Biochemist: A loop tyrosine stands out in this mostly helical site on an anti-sigma factor antagonist from Nitrospirota.

The target reads: MQITERRIGQSIILDLTGELSYANRTTFKAAVERSKRAGCRHLILNMQGVRFLDSSALGTLALLAQSFPAAQGMVSLLNPQSYVKEIITLANLHQILPVYNSEQDALAGSRLPAAG

The starting minibinder reads: GYLEEVFETLEEAVEDIRAGNKAKQTQKAYIALILILEAFPDITEKQFRAFEKLILKVGKTNSAKDAEKYIKLIDKLAEKVEKELAAAAQ

Predicted structure:
């Protein structure tokens, strides 16, 4: 798992490459915690380079979605590959994690309301 | 602590089963699973997968009674893992 952090205004984009899994959870957790300490209002997870999620990653995403709206802003997903998006949908996370198909839309804070 | 949050989250999932809210039930099972990693920072992958098997059953079942049974098994597993980790630290 490789992570590149980019700050754009009140947003932080995490460019994720590889697998989001149990084995690399500490790398991802550290990047998320750094973003939270930096006070970002919008944490955007660029999923374009993510080829697999396991159950620990789904749990991390679910917990992250709940923890951000309480005080600091929002978390959203950017450009997940189709089968990764399917895994997220099967775990019912699409209802609490907005998905954007362009970086511009994610940065604007536009919500892509899920059909349900 | 984090272990307390695990069980609170699992009990909330039981209430979601009773309310017929499958989406929240599933979400809370995944949340409880990741909170295990916070509760046991030195957990082995084998121990984590043992929690995974039981916790995801709480996320899938339509029976609140079965979910409560799985929660009791998770509690016993947590006691076993606490002892194993304490022994390994010595």
């Amino acid at each position: 798992m490789q992570i590149t952090e980019r700050r754009i205004g009140q947003s932080i984009i995490l460019d994720l490459t590889g697998e989001l899994s149990y084995a690399n959870r500490t790398t991802f957790k550290a990047a998320v915690e750094r973003s939270k300490r930096a006070g970002c209002r919008h944490l955007i997870l660029n999923m374009q380079g993510v080829r697999f999620l396991d159950s620990s990653a789904l749990g991390t995403l679910a917990l992250l979605a709940q923890s951000f709206p309480a005080a600091q802003g929002m978390v959203s997903l950017l450009n997940p590959q189709s089968y990764v998006k399917e895994i997220i949908t099967l775990a019912n996370l699409h209802q609490i994690l907005p998905v954007y198909n362009s970086e511009q839309d994610a940065l604007a804070g536009s919500r892509l309301p899920a059909a349900g | 602590g984090y272990l307390e949050e695990v069980f609170e989250t699992l009990e909330e999932a039981v209430e979601d089963i009773r309310a017929g809210n499958k989406a929240k039930q599933t979400q809370k099972a995944y949340i409880a699973l990741i909170l295990i990693l916070e509760a046991f920072p030195d957990i082995t992958e084998k121990q984590f997968r043992a929690f995974e098997k039981l916790i995801l059953k709480v996320g899938k079942t339509n029976s609140a009674k079965d979910a409560e049974k799985y929660i009791k098994l998770i509690d016993k597993l947590a006691e076993k893992v606490e002892k194993e980790l304490a022994a390994a630290a010595q």

How do they meet?

Structural biologist: All structures and binding effects here are computed, with nothing measured experimentally. The binder's second helix lies along the target's helices, while its third helix and the connecting loop meet that tyrosine, Tyr22. Each variant edits the running best, initially the starting binder.

Biochemist: What does isoleucine in place of Glu45 do? That third-helix glutamate rests against target Tyr22 and hydrogen-bonds to it through its backbone.

Structural biologist: Predicted affinity decreases sharply, and no reliable bound arrangement emerges. A branched, nonpolar side chain may fit poorly here.

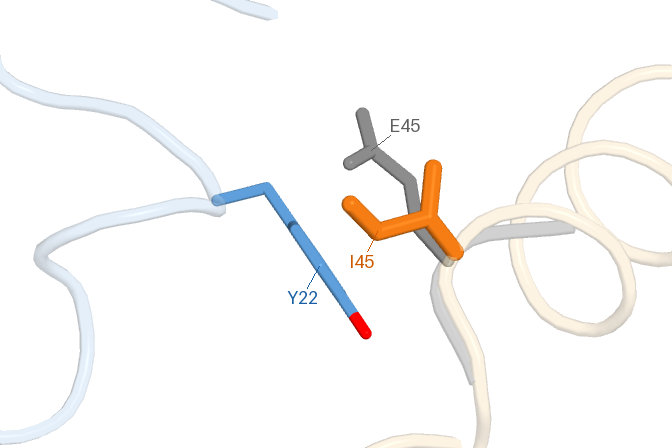
Isoleucine (orange) in place of binder Glu45 (gray) is overlaid on the earlier pose, with target Tyr22 (blue). Here and below, any dashes link polar atoms that lie close in one sampled model; only those that persist from model to model count as bonds in the text.

Biochemist: And phenylalanine in place of Tyr30, which touches target Ser55, Leu58 and Ala91 from the second helix?

Structural biologist: It is predicted to weaken binding greatly, leaving the binder's placement uncertain. Only the hydroxyl is removed, so it probably matters, though no hydrogen bond is evident.

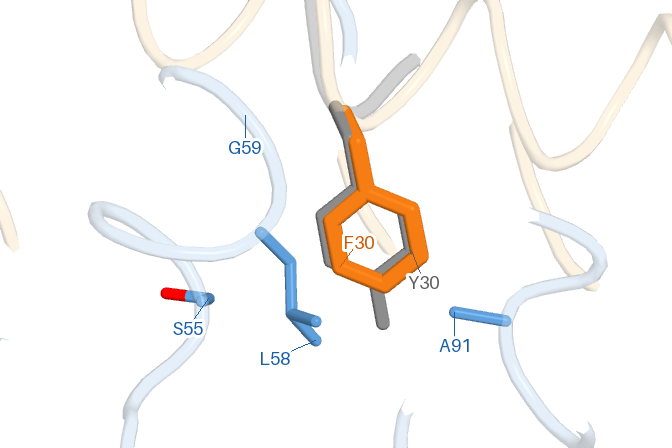
Phenylalanine in place of binder Tyr30 appears with target Ser55, Leu58, Gly59 and Ala91.

Biochemist: Take histidine in place of Val6, glutamine in place of Ile34 and leucine in place of Glu68. Only second-helix Ile34 steadily touches the target, at Ser56, Gly59, Thr60 and Leu63.

Structural biologist: Predicted affinity increases, and all three edits enter the running best. Gln34 leaves Ser56, keeps the other contacts and hydrogen-bonds to Thr60, while binder Gln27 gains a hydrogen bond to target Gln95. Those bonds may help, but His6 and Leu68, off the interface in the first and fourth helices, could contribute.

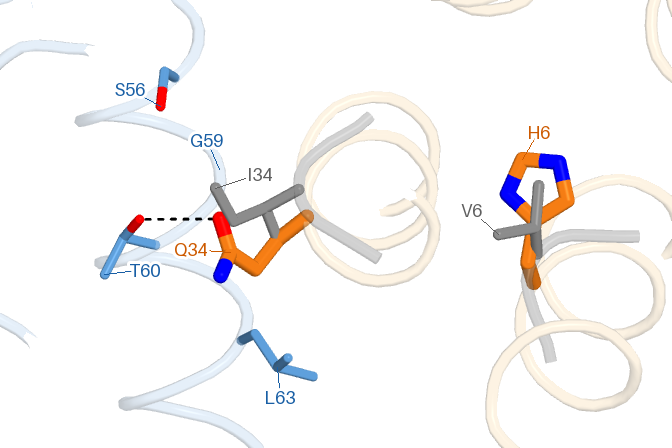
Glutamine in place of binder Ile34 and histidine in place of Val6 appear with target Ser56, Gly59, Thr60 and Leu63.

Biochemist: What about lysine in place of Glu79, a fourth-helix residue without lasting target contact?

Structural biologist: Predicted affinity is essentially unchanged, so Glu79 stays. The lysine makes no steady contact either, although binder Leu37 and Ile43 lose contacts with target Tyr22.

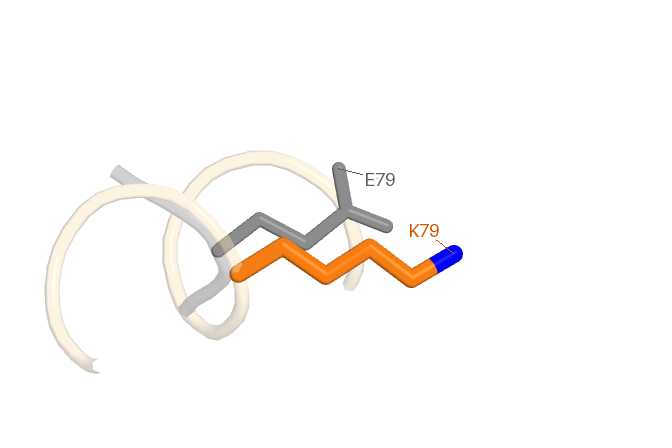
Lysine in place of binder Glu79 has no target residue nearby.

Biochemist: Suppose we have glutamine in place of Ala23 and valine in place of Pro41. The second-helix alanine touches target Asn92, and the loop proline grazes target Arg25.

Structural biologist: The pair is predicted to weaken binding and is dropped. Gln23 trades Asn92 for a hydrogen bond to target Gln95, and Val41 has no steady partner. Losing the alanine's fit or the proline's rigidity might outweigh the new bond.

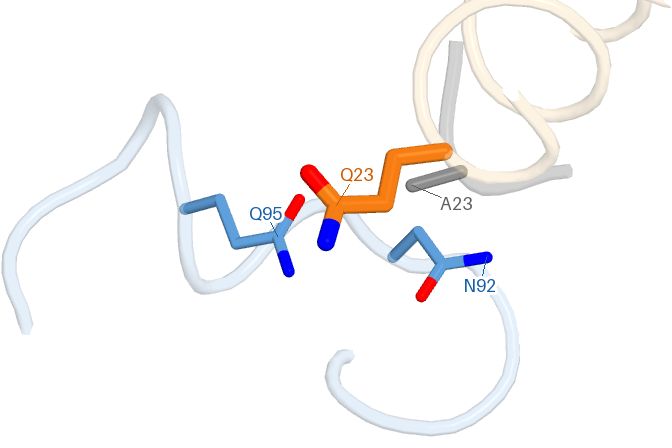
Glutamine in place of binder Ala23 appears with target Asn92 and Gln95.

Biochemist: How about phenylalanine in place of Leu37, leucine in place of Glu45 and aspartate in place of Glu52? The first two positions touch target Tyr22, and third-helix Glu52 hydrogen-bonds to target Ser55.

Structural biologist: Predicted affinity decreases steeply. With no dependable pose, the cause is unclear, though this is another nonpolar replacement for Glu45.

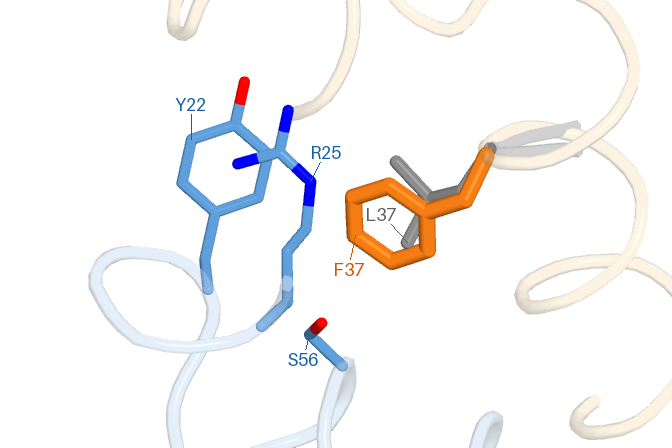
Phenylalanine in place of binder Leu37 is overlaid on the earlier pose beside target Tyr22, Arg25 and Ser56.

Biochemist: Consider tyrosine in place of Gln34, which hydrogen-bonds to target Thr60, with valine in place of Leu35, which touches target Leu63.

Structural biologist: Together they are predicted to weaken binding greatly. Tyr34 covers the same patch without the hydrogen bond, Val35 loses Leu63, and binder Gln27 loses its bond to target Gln95. Either edit could be responsible.

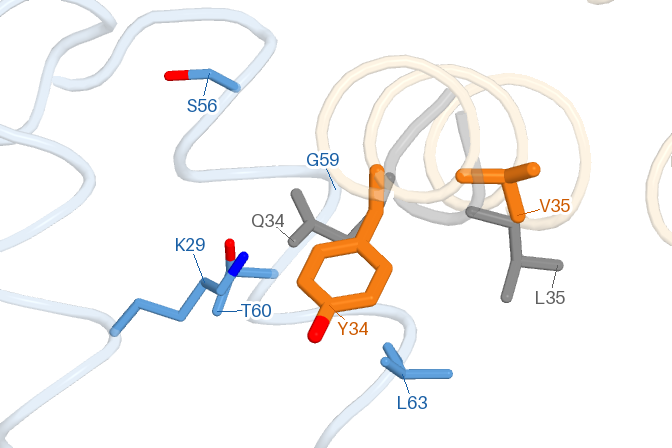
Tyrosine in place of binder Gln34 and valine in place of Leu35 appear with target Gly59, Thr60 and Leu63.

Biochemist: And alanine in place of Leu35 with histidine in place of Leu37? Those second-helix leucines meet target Leu63 and Tyr22, respectively.

Structural biologist: Predicted affinity decreases markedly. His37 touches target Tyr22 and Arg25 and hydrogen-bonds to Ser56. However, binder positions 35 and 34 both lose Leu63, and the bonds to target Thr60 and Gln95 disappear, which probably costs more.

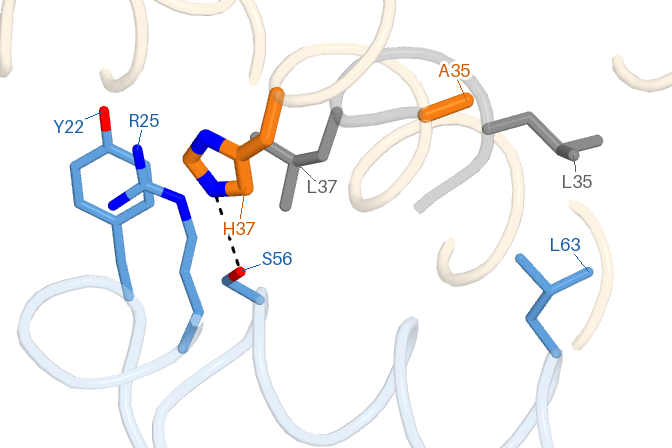
Alanine in place of binder Leu35 and histidine in place of Leu37 appear with target Tyr22, Arg25, Ser56 and Leu63.

Biochemist: What of proline in place of Leu35 alone, at that same contact with target Leu63?

Structural biologist: It is predicted to weaken binding severely. The Leu63 contact and the bond to target Gln95 vanish, although binder Gln34 gains a bond to target Ser56's backbone. Proline may distort the helix, but all three replacements lose Leu63, suggesting that leucine's nonpolar reach matters.

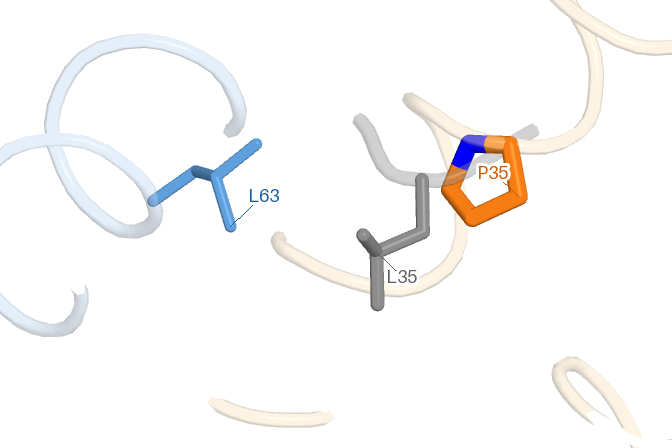
Proline in place of binder Leu35 appears with target Leu63.

Biochemist: Take serine in place of Leu33, which touches target Ser55 from the second helix, and glutamine in place of Glu45, beside target Tyr22.

Structural biologist: Predicted affinity decreases greatly. Ser33 loses its contact. Gln45 still touches Tyr22, but the backbone bonds to it from binder positions 43 and 45 are gone. Either loss could matter.

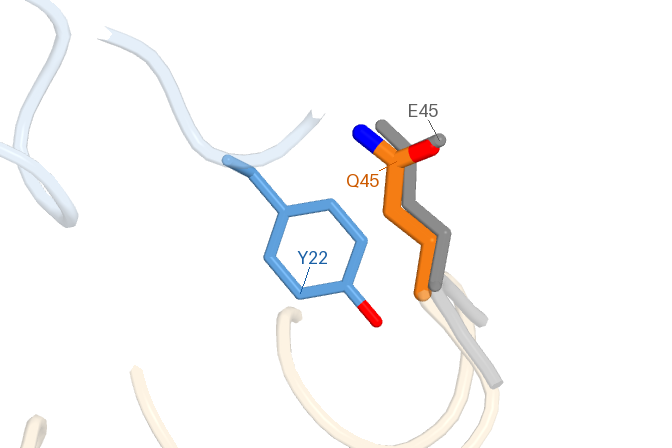
Glutamine in place of binder Glu45 appears with target Tyr22.

Biochemist: What happens with arginine in place of Phe48, whose ring meets target Tyr22 and Ser56 from the third helix?

Structural biologist: Predicted affinity decreases, so the running best stands. Arg48 keeps only Tyr22, and both backbone bonds to that tyrosine disappear despite new packing by binder Leu37 and Ile43. The phenyl ring probably helps hold this region in position.

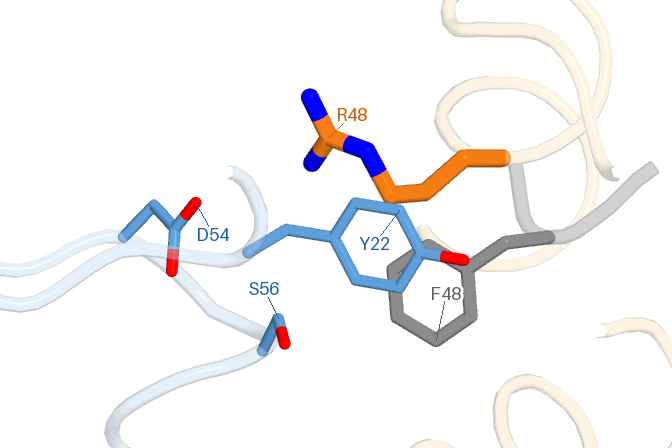
Arginine in place of binder Phe48 appears with target Tyr22, Asp54 and Ser56.

Biochemist: And glutamate in place of Gln34, which lies against target Gly59, Thr60 and Leu63?

Structural biologist: This edit is predicted to strengthen binding and joins the running best. Glu34 keeps those contacts, including the Thr60 hydrogen bond, and adds a salt bridge to target Lys29. Its shape is nearly the same, so charge is the likely reason.

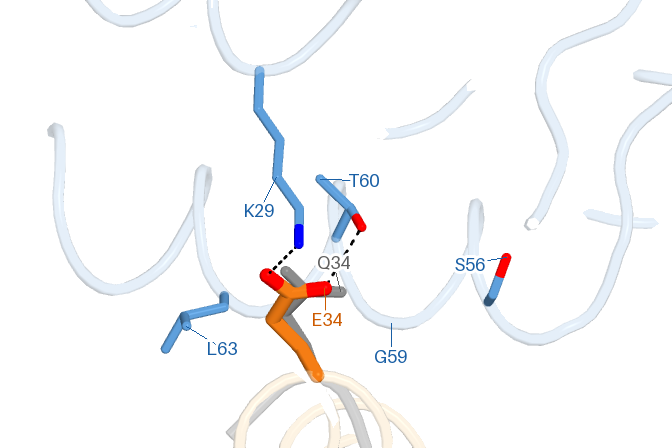
Glutamate in place of binder Gln34 appears with target Lys29, Gly59, Thr60 and Leu63.

Biochemist: How does alanine in place of Lys83 fare, off the interface in the fourth helix?

Structural biologist: Predicted affinity holds about level, and Lys83 stays. Alanine also lacks steady target contact, which probably explains it.

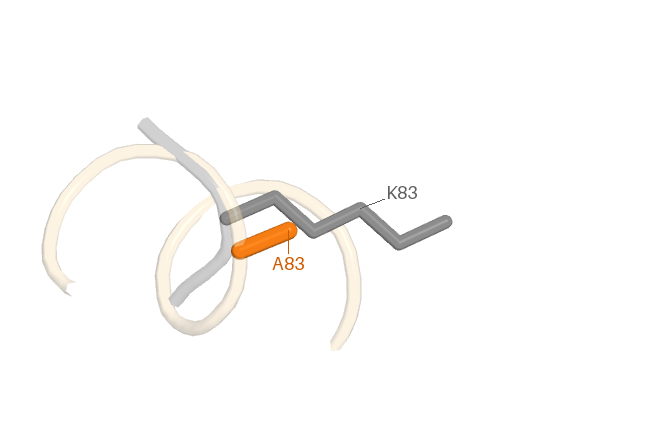
Alanine in place of binder Lys83 has no target residue nearby.

Biochemist: Consider glutamine in place of Glu11, off the interface in the first helix, with glycine in place of Glu34, the partner of target Lys29 and Thr60.

Structural biologist: Predicted affinity increases, making this the running best. Gly34 only brushes the target, and Gln11 has no steady contact. Binder Glu38 now pairs with Lys29, and Leu37 reaches target Ser56, while binder Gln27 and Tyr30 lose target Ile96 and Ser55, respectively. Removing the side chain may let the helix settle differently, but neither edit is isolated.

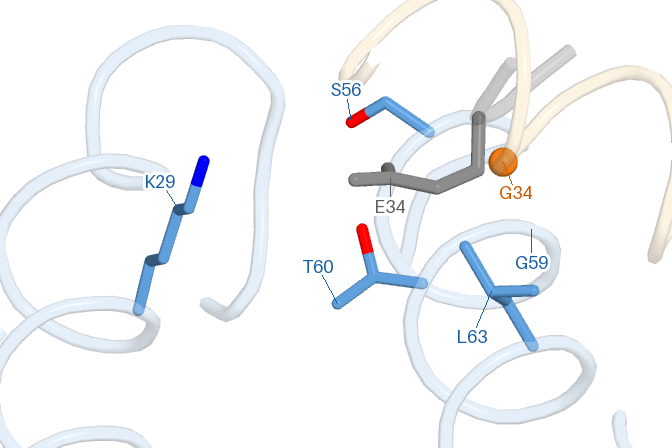
Glycine in place of binder Glu34 appears with target Lys29, Ser56, Gly59, Thr60 and Leu63.

Biochemist: What about isoleucine in place of Thr26, which touches target Ala91 from the second helix?

Structural biologist: There is little change in predicted affinity, so Thr26 remains. Ile26 keeps that contact, and binder Ala23 gains a backbone bond to target Asn92. Either branched side chain seems adequate.

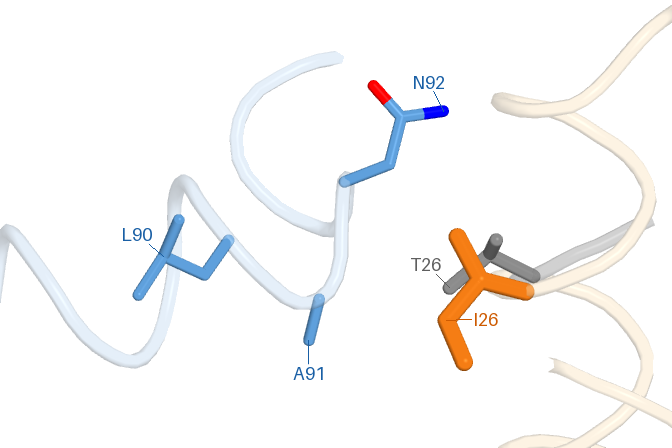
Isoleucine in place of binder Thr26 appears with target Leu90, Ala91 and Asn92.

Biochemist: And serine in place of Gly34, which skims target Gly59, Thr60 and Leu63?

Structural biologist: Serine is predicted to weaken binding, so glycine stays. Ser34 rests against Gly59 and Leu63, and the contacts with target Ile96 and Ser55 return, but binder Ile31 and Leu37 lose target Gln66 and Ser56, respectively. Even a small side chain may shift the helix.

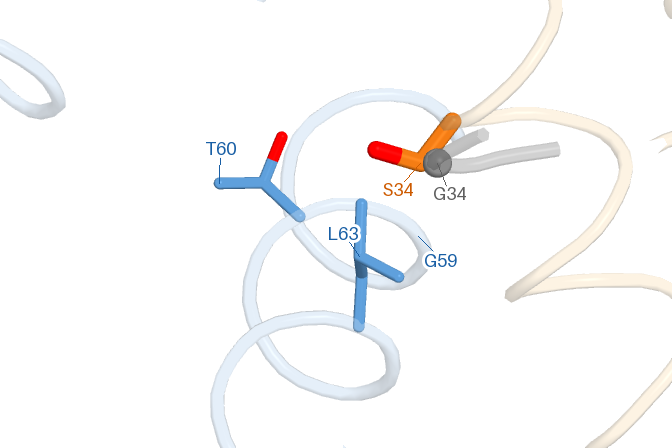
Serine in place of binder Gly34 appears with target Gly59, Thr60 and Leu63.

Biochemist: Which design is best overall?

Structural biologist: The one carrying His6, Gln11, Gly34 and Leu68: GYLEEHFETLQEAVEDIRAGNKAKQTQKAYIALGLILEAFPDITEKQFRAFEKLILKVGKTNSAKDALKYIKLIDKLAEKVEKELAAAAQ

Its predicted affinity increases greatly over the start, and its interface is confidently modelled.

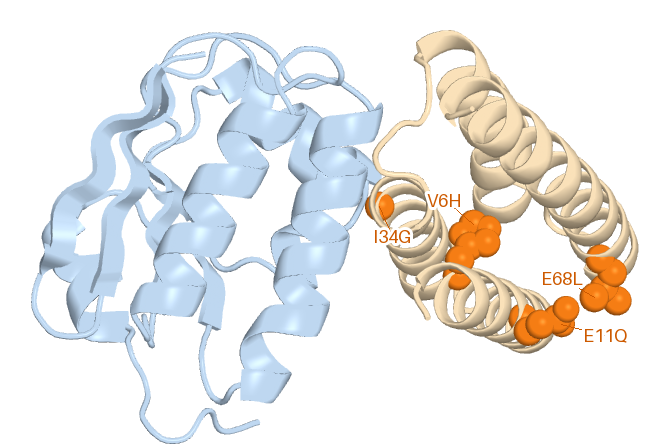
The whole complex shows the target in pale blue, the binder in pale orange and the changed side chains as orange spheres.

Biochemist: So what does this target want?

Structural biologist: The predictions favor surrounding target Tyr22 with the binder's nonpolar Leu37, aromatic Phe48 and backbone hydrogen bonds from Ile43 and Glu45. Along the second helix, they favor Tyr30 with its hydroxyl, leucine at 35 against target Leu63, and glycine at 34, where glutamate also beats glutamine.

The favored model pairs binder Glu38 with target Lys29 and binder Arg49 with target Asp54. Binder Gln27 hydrogen-bonds to target Asn92 and Gln95, and binder Glu52 to target Ser55, though no variant isolates these polar side chains.

The predictions disfavor isoleucine at binder position 45, phenylalanine at 30, proline at 35, arginine at 48 and serine at 34. Combined edits also suggest caution about shortening Leu33 or Leu35.